# Changing a nanobody against a rhodanese domain-containing protein

The target is a rhodanese domain-containing protein from the PVC group of bacteria.

Target sequence: MIDPSWEVDVPSVMEMKSVRMIDIRTADEVAFAPLAGEHEHIPMDRLLNEPEAIHPDEVTILVCAAGIRSGMATEWFRKQGVDSVYSLIGGQPVWNQIYTMN

Starting nanobody, numbered sequentially rather than by an antibody scheme: QVQLVESGGGLVQAGGSLRLSCAASGSIGRFQSMGWYRQAPGKQREVVATSFISGSTKYADSVKGRFTISRDNDKNTVDLQMNNLKPEDTADYYCRAFRLVNEDDLREYWGQGTQVTVSS

Here is the predicted structure of the unmutated complex.
């Protein structure tokens, strides 16, 4: 339901030279299935309560379990004029599968 | 349950000022953001200003320095002070609010709108 131009797939993210990754899942989800590679962990509710964590001059990729929560958060930011945020298609499982293939 | 009611619109000459006000009915929770959108005839709706629960604000480039958003979290109200108005500011102005009900339920609310007309 999110505008497709606000989504990115894993290969595209991996080709970006300067990108920030934020895992917005709950602490329990992260403990069970950690996101591979360099990232920050800011759960969905904390991110929306402190939206200044997203910087307008920095491309930021939001990651959740399947792309639903990250899609909602991305849409929320976009609807308020914050254009530096994208949602990762496929979420943490797809990211980890591709990230670890090499 | 949650209703947003705007007031303060009207007709004003270019260079004038108006203050829009929006009140949210409801005693449950605070909104992650409250703000103003506008839609001119034949154009798409655009964001004008947003006040986040953190206290930070964001403005469309076209209104920076002329418009000021303010929010009272205790009353769940958000106001838009519009100064140095231009004919290009003519539009229907809508109050908008978002509330995270649970981790996967981010709800969006709209007011009915208030018309602002800026004559040259």
């Amino acid at each position: 339901m999110i505008d497709p131009s606000w989504e990115v797939d894993v290969p595209s993210v991996m080709e970006m030279k300067s990108v920030r990754m934020i895992d917005i899942r709950t602490a329990d989800e992260v403990a069970f299935a950690p996101l591979a590679g360099e990232h920050e962990h800011i759960p969905m509710d904390r991110l929306l309560n402190e939206p200044e964590a997203i910087h307008p001059d920095e491309v930021t990729i939001l990651v959740c379990a399947a792309g639903i929560r990250s899609g909602m958060a991305t849409e929320w930011f976009r609807k308020q004029g914050v254009d530096s945020v994208y949602s990762l298609i496929g979420g943490q499982p797809v990211w980890n599968q591709i990230y670890t293939m090499n | 349950q949650v209703q947003l009611v705007e007031s303060g619109g009207g007709l004003v000459q270019a260079g004038g000022s108006l203050r829009l006000s929006c009140a949210a009915s409801g005693s449950i929770g605070r909104f992650q953001s409250m703000g103003w959108y506008r839609q001119a005839p034949g154009k798409q709706r655009e964001v004008v200003a947003t006040s986040f629960i953190s206290g930070s604000t964001k403005y469309a480039d076209s209104v920076k320095g002329r418009f000021t958003i303010s929010r009272d979290n205790d009353k769940n109200t958000v106001d838009l002070q519009m100064n140095n108005l231009k004919p290009e500011d003519t539009a229907d102005y809508y109050c908008r609010a978002f509330r995270l009900v649970n981790e996967d339920d981010l709800r969006e609310y709209w007011g009915q709108g208030t018309q602002v007309t800026v004559s040259s």

Every structure and every effect on binding described here is a computed prediction, not a measurement.

## 1. F52Y

Does F52Y make the binder stick better to the target?

No, predicted binding worsens. Phe52, in the binder's CDR2, rests against target Pro51, Trp76 and Gln80. Tyrosine keeps the Pro51 and Trp76 contacts but loses Gln80, suggesting that its added hydroxyl fits poorly. The starting nanobody remains the parent sequence, on which the next mutant is built.

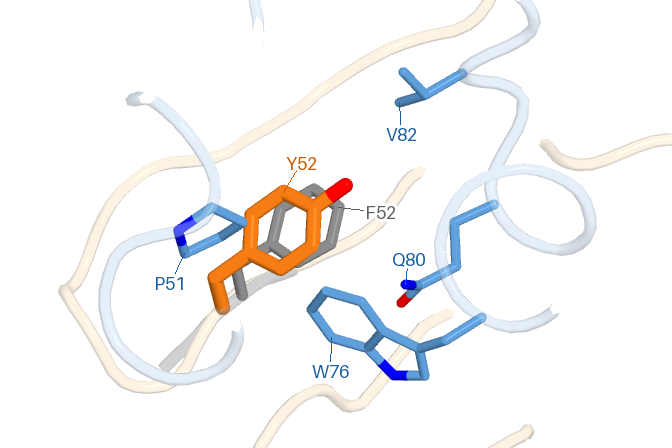
F52Y near target Pro51, Trp76 and Gln80, with the old side chain gray, the new one orange and target residues blue. Dashes in these pictures mark polar contacts in a single prediction; a bond that most other predictions lack is treated as absent in the text.

## 2. D104Y

Is the binder improved by D104Y?

It appears so; predicted binding strengthens. Asp104 in CDR3 only grazes target Arg69 and Met72, whereas tyrosine lies against Arg69 and hydrogen-bonds to it. An aromatic ring suits arginine's flat charged group, which may outweigh binder Leu100 losing touch with target Met44. D104Y joins the parent sequence.

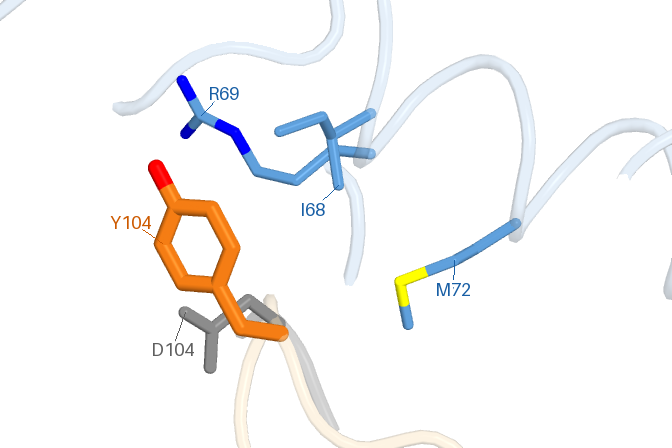
D104Y beside target Ile68, Arg69 and Met72.

## 3. Q32N

How does predicted affinity respond to Q32N?

It falls sharply. Gln32 in CDR1 hydrogen-bonds to target Asn49 and leans on Leu48 and Trp76. Asparagine, a carbon shorter, keeps the hydrogen bond but apparently cannot reach the hydrophobic side chains. Binder Ser33 also loses its hydrogen bond to target Trp76. The change is dropped.

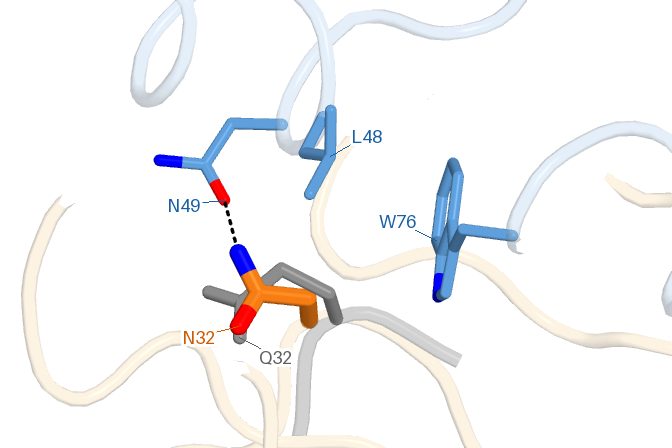
Q32N with target Leu48, Asn49 and Trp76.

## 4. Q32L

True or false: compared with the parent sequence, Q32L alters predicted binding very little?

True. Leucine gives up the hydrogen bond to target Asn49 but sits against Leu48, Asn49 and Trp76. Set beside Q32N, this suggests that reach matters more here than the amide. Elsewhere, target Gln80 trades contacts with binder Ser33 and Thr50 for contact with binder Lys58, and Ser33 stops pressing on target Trp76. With no clear gain, Gln32 stays.

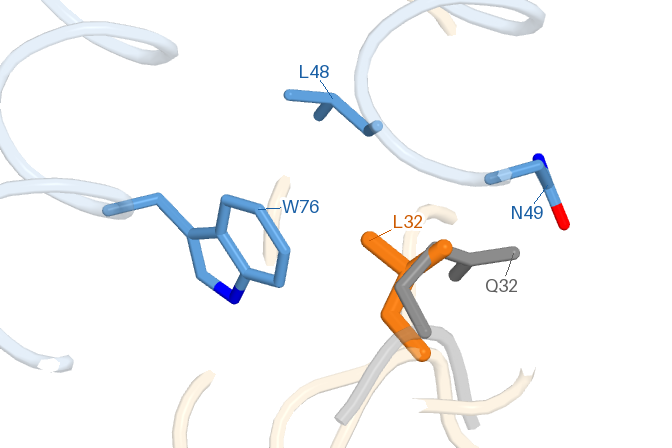
Q32L with target Leu48, Asn49 and Trp76.

## 5. S54A

Is S54A deleterious to binding?

Yes, it is predicted to be highly deleterious. Ser54 in CDR2 hydrogen-bonds to target Glu52, while alanine merely brushes target Asn49. Since the change removes only a hydroxyl, that group's bond to the carboxylate is probably important. Ser54 is retained.

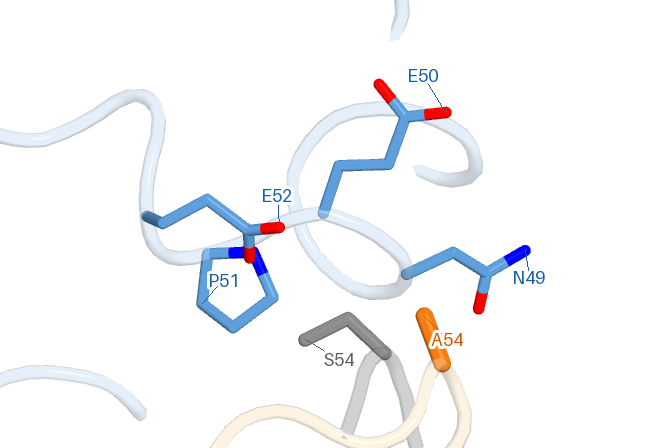
S54A beside the target stretch from Asn49 to Glu52.

## 6. Q32Y and E103Q

Are Q32Y and E103Q together likely to strengthen binding?

No, they are expected to weaken it greatly, and the mutant cannot be placed reliably on the target. Tyrosine may be too bulky where binder Gln32 meets target Leu48, Asn49 and Trp76. Glutamine lacks the charge with which Glu103, in CDR3, forms a salt bridge to target Arg69. Either change could be responsible, and neither is kept.

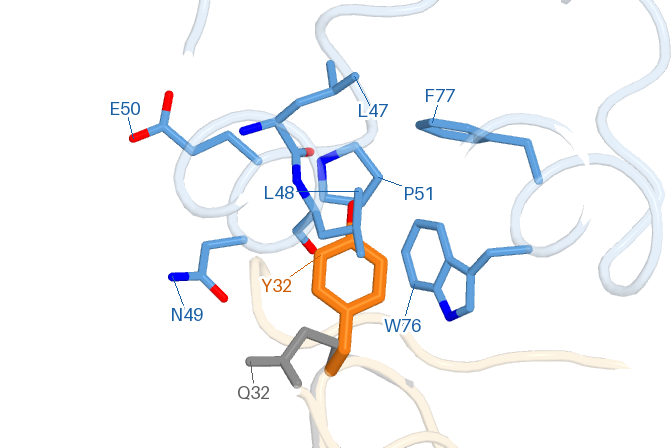
Q32Y laid onto the parent's pose, near target Leu48, Asn49 and Trp76.

## 7. L106F

Does L106F help the binder hold the target?

No, modelled binding becomes much worse. Leu106 in CDR3 nestles against target Leu48 and Trp76, but with phenylalanine no dependable bound arrangement emerges. The patch is hydrophobic, yet it may lack room for a rigid ring. The parent sequence stands.

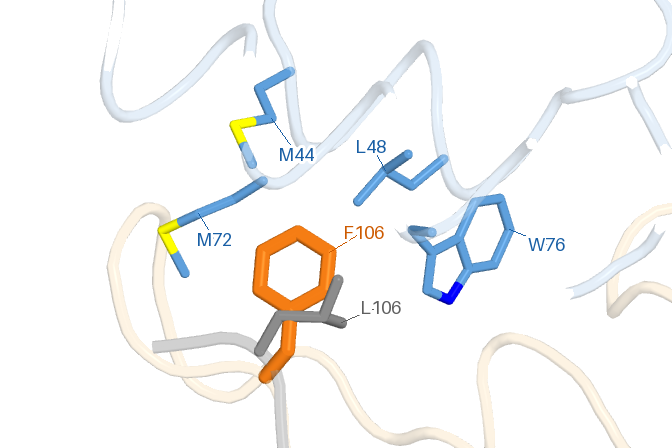
L106F among target Met44, Leu48, Met72 and Trp76.

## 8. F98M

Does F98M improve the binder?

It appears not; predicted binding worsens markedly. Phe98 in CDR3 spans target Trp76, Lys79 and Gln80, while methionine meets only Trp76. Binder Ser33 also loses its hydrogen bond and packing with that tryptophan. A flexible chain seems a poor substitute for a broad ring, and the mutant is set aside.

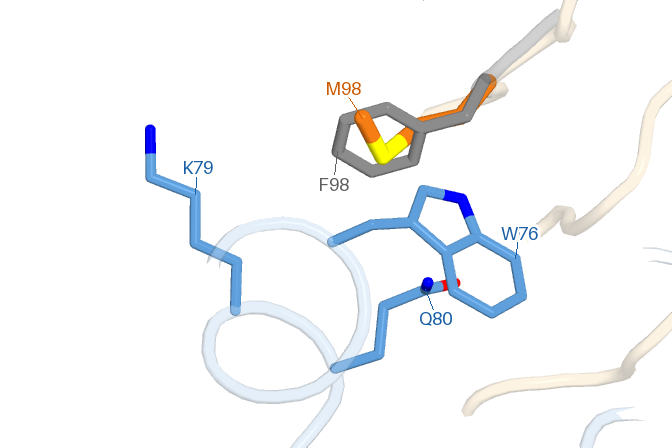
F98M facing target Trp76, Lys79 and Gln80.

## 9. F98Y and L106I

What happens to predicted affinity with F98Y and L106I together?

It rises. Binder Ile106 keeps leucine's contacts with target Leu48 and Trp76 and adds Met44 and Met72. Binder Tyr98 stays on target Trp76 and Gln80 but leaves Lys79. Elsewhere, binder Ser33 loses its hold on target Trp76, and binder Arg96 is no longer close to the like charge of target Lys79.

Wider hydrophobic coverage and less repulsion could both help, but neither change is tested alone, so the credit cannot be divided. Both enter the parent sequence.

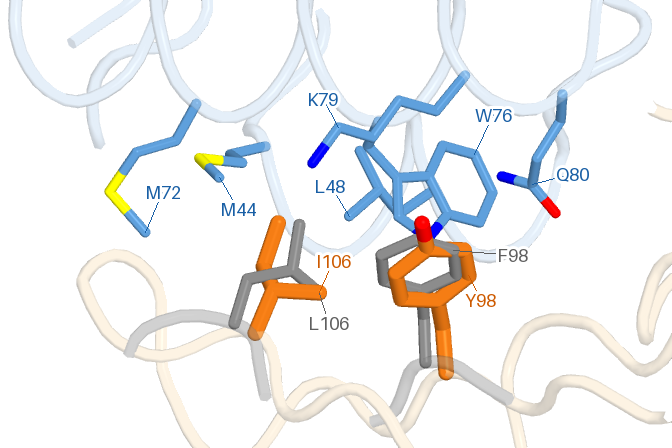
F98Y and L106I with target Met44, Leu48, Met72, Trp76, Lys79 and Gln80.

## 10. R96A

True or false: R96A makes little difference to binding?

False; predicted binding improves. Arg96 in CDR3 now only skims target Lys79, and alanine makes no lasting target contact. However, binder Gln32 settles against target Trp76 and binder Ser33 regains its hydrogen bond and packing there, although binder Ile106 loses target Leu48. Removing a long, positive side chain near a lysine may let the surrounding residues seat better. R96A is carried forward.

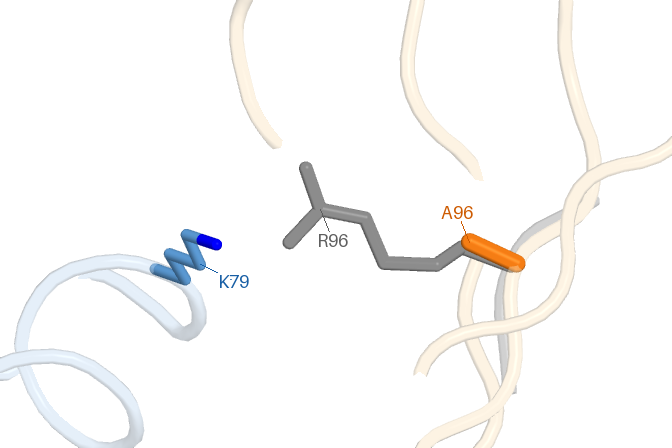
R96A near target Lys79.

## 11. F52R

Is F52R harmful to binding?

Yes, severe harm is predicted, and the mutant finds no convincing position on the target. The change puts a flexible, charged side chain where the binder's ring meets target Pro51, Trp76 and Gln80. As with F52Y, added polarity seems unwelcome. Phe52 stays.

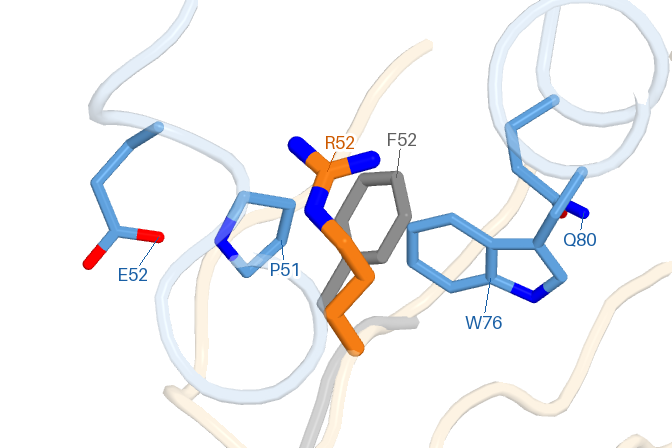
F52R laid onto the parent's pose, near target Pro51, Glu52, Trp76 and Gln80.

## 12. S54D and Y104H

Is the pair S54D and Y104H likely to tighten binding?

No, much weaker binding is predicted, with no trustworthy model of the complex. Aspartate would replace the binder's hydroxyl with a negative charge facing target Glu52. Histidine offers a smaller ring where binder Tyr104 now covers target Ile68 and Arg69. Repulsion and lost packing are both plausible, but this mutant cannot separate them. Both changes are discarded.

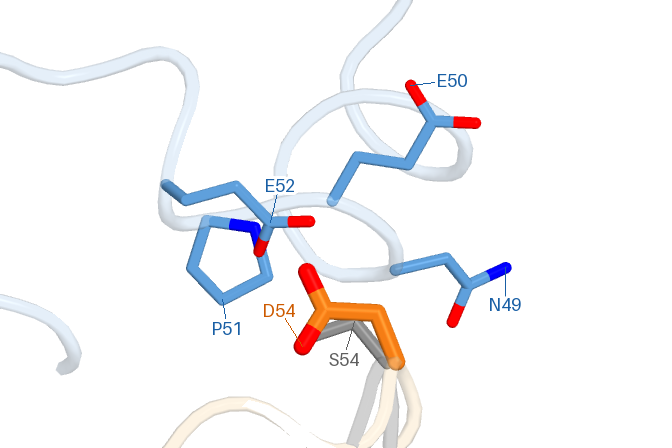
S54D laid onto the parent's pose, beside target Asn49 through Glu52.

## 13. K58F

Does the binder stick better with K58F?

No, computed binding is far worse. Lys58 in CDR2 lies along the target loop at Gly81 and Val82, whereas phenylalanine touches Gln80 and Gly81. Binder Tyr37 loses a hydrogen bond to target Gln80, and binder Ser33 loses its contacts with target Trp76. The ring may disturb this network, costing more than binder Ile106 gains by recovering target Leu48. Lys58 remains.

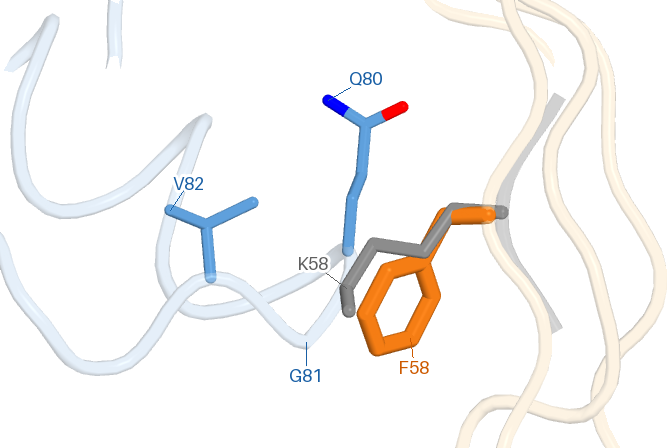
K58F beside target Gln80, Gly81 and Val82.

## 14. I53L

Is I53L an improvement?

It appears not; predicted binding weakens. Ile53 in CDR2 rests on target Asn49, which leucine scarcely reaches, and the hydrogen bond from binder Ser33 to target Trp76 disappears. The two side chains are isomers, so the position of the branch probably matters. The parent sequence keeps Ile53.

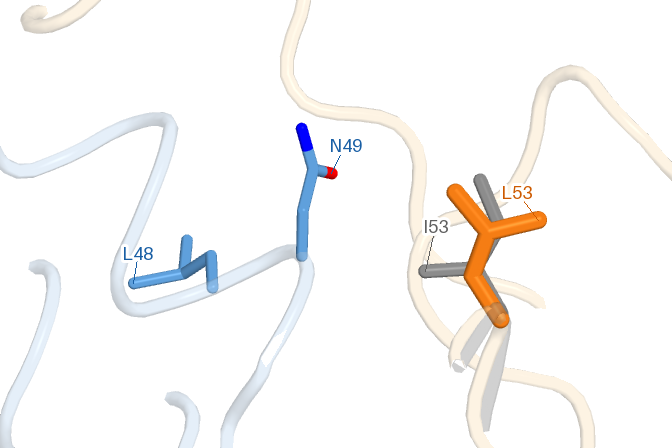
I53L near target Leu48 and Asn49.

## 15. E103W

What does E103W do to predicted affinity?

It falls steeply. Tryptophan still lies against target Arg69 but cannot form the salt bridge, and binder Tyr104 loses its hydrogen bond to the same arginine. New contacts from binder Thr50 to target Gln80 and from binder Ile106 to target Leu48 do not compensate. The charge of Glu103 seems worth having despite target Glu29 nearby, and it is retained.

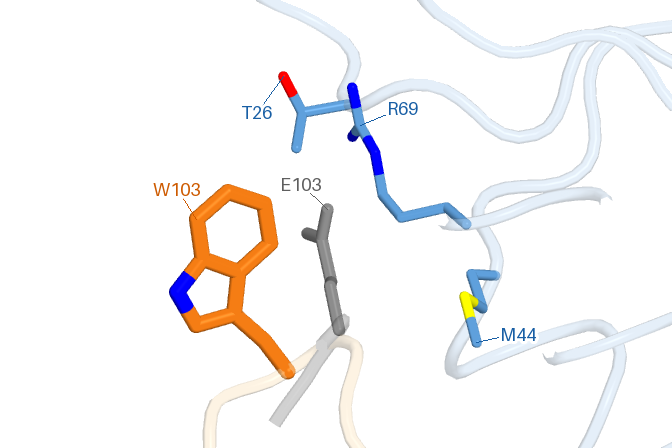
E103W with target Thr26, Met44 and Arg69.

## 16. S33F

True or false: S33F leaves binding much as it is?

False; predicted binding deteriorates badly, and the binder's placement becomes uncertain. Ser33 in CDR1 tucks against target Trp76 and hydrogen-bonds to both Trp76 and Gln80. Phenylalanine has no hydroxyl and is probably too large for the space. The change is rejected.

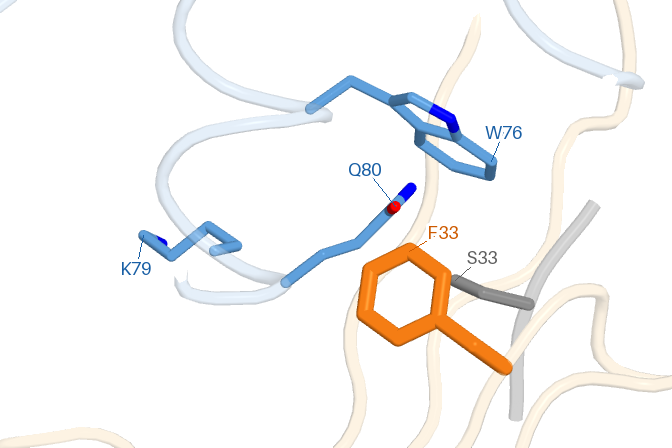
S33F near target Trp76, Lys79 and Gln80.

## 17. S33D

Is S33D deleterious to binding?

Yes, strongly so in the prediction, which yields no reliable complex. Aspartate is much smaller than phenylalanine, but burying its charge beside target Trp76 would likely be costly. Together, these mutants suggest that binder position 33 needs to be both small and neutral. Ser33 stays.

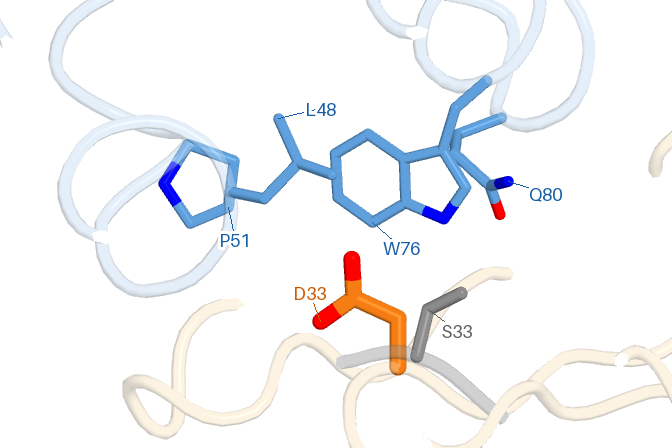
S33D laid onto the parent's pose, among target Leu48, Pro51, Trp76 and Gln80.

## 18. I106V

Is I106V likely to strengthen binding?

No, it is expected to weaken it substantially. Binder Ile106 touches target Met44, Met72 and Trp76, while valine, a carbon smaller, retains only Met72. Taken with L106F, this points to a narrow range of acceptable sizes. Ile106 is kept.

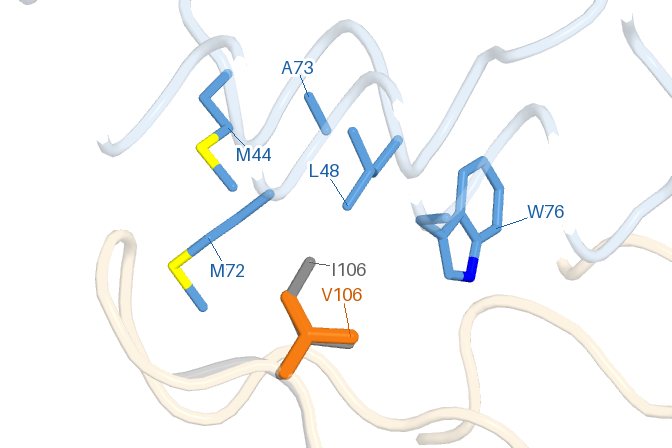
I106V among target Met44, Leu48, Met72 and Trp76.

## 19. F52I and E103S

Do F52I and E103S together make the binder stick better?

No, predicted binding is far worse, and no well-defined complex results. The binder gives up both its ring against target Pro51, Trp76 and Gln80 and its charge opposite target Arg69. Earlier mutants suggest that each matters, but their shares in this loss are unknown. Neither change is adopted.

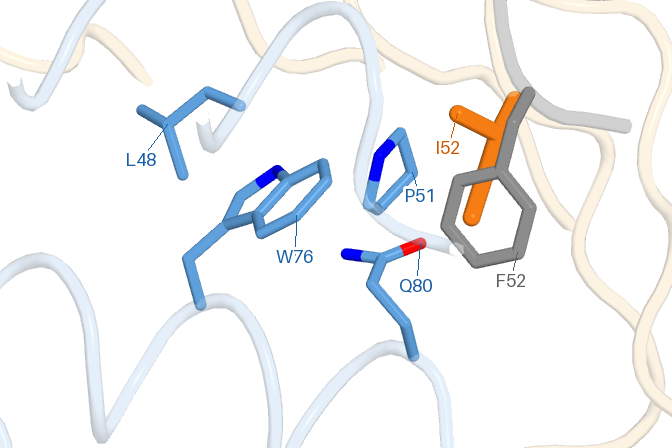
F52I near target Leu48, Pro51, Trp76 and Gln80.

## The resulting design

The best design carries R96A, F98Y, D104Y and L106I, all in CDR3. It is predicted to bind far better than the starting nanobody, and its interface is modelled with confidence.

Final sequence: QVQLVESGGGLVQAGGSLRLSCAASGSIGRFQSMGWYRQAPGKQREVVATSFISGSTKYADSVKGRFTISRDNDKNTVDLQMNNLKPEDTADYYCAAYRLVNEYDIREYWGQGTQVTVSS

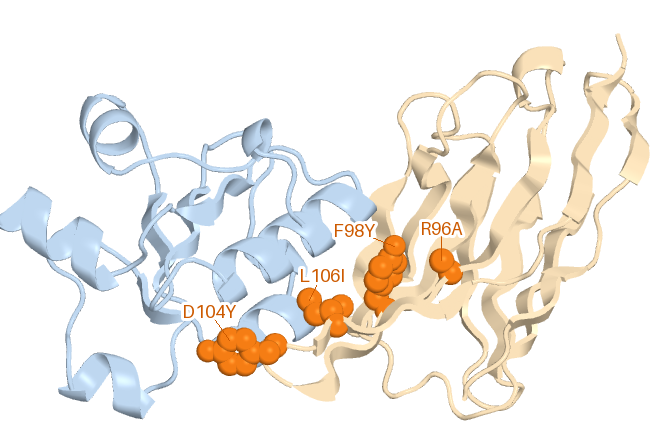
The whole final complex, with the target pale blue, the binder pale orange and the changed side chains as orange spheres.

## What this target wants from a binder

The predictions favor a close fit around target Trp76 and its hydrophobic neighbors. On the binder, that means phenylalanine at 52, an aromatic ring at 98, a small neutral serine at 33, and the reach of glutamine or leucine at 32. A medium aliphatic side chain suits 106, with isoleucine doing best in combination with Tyr98.

Around this center, they favor matched partners. Binder Glu103 and Tyr104 offer target Arg69 a negative charge and a hydrogen-bonding ring, and binder Ser54 offers target Glu52 a hydroxyl. Binder Ile53 suits target Asn49, and binder Lys58 suits the target loop at Gly81 and Val82. Near target Lys79, alanine is preferred to arginine at binder position 96. Binder Tyr37, Val47, Ser56, Leu100 and Glu108 also make contacts, but their importance is untested.

The predictions argue against shortening binder positions 32 or 106, placing phenylalanine at 33, 58 or 106, adding charge at 33 or 52, and giving up the hydroxyl at 54 or the salt bridge at 103. Even conservative changes such as F52Y and I53L lower predicted affinity, so exact shape appears to matter alongside chemical class.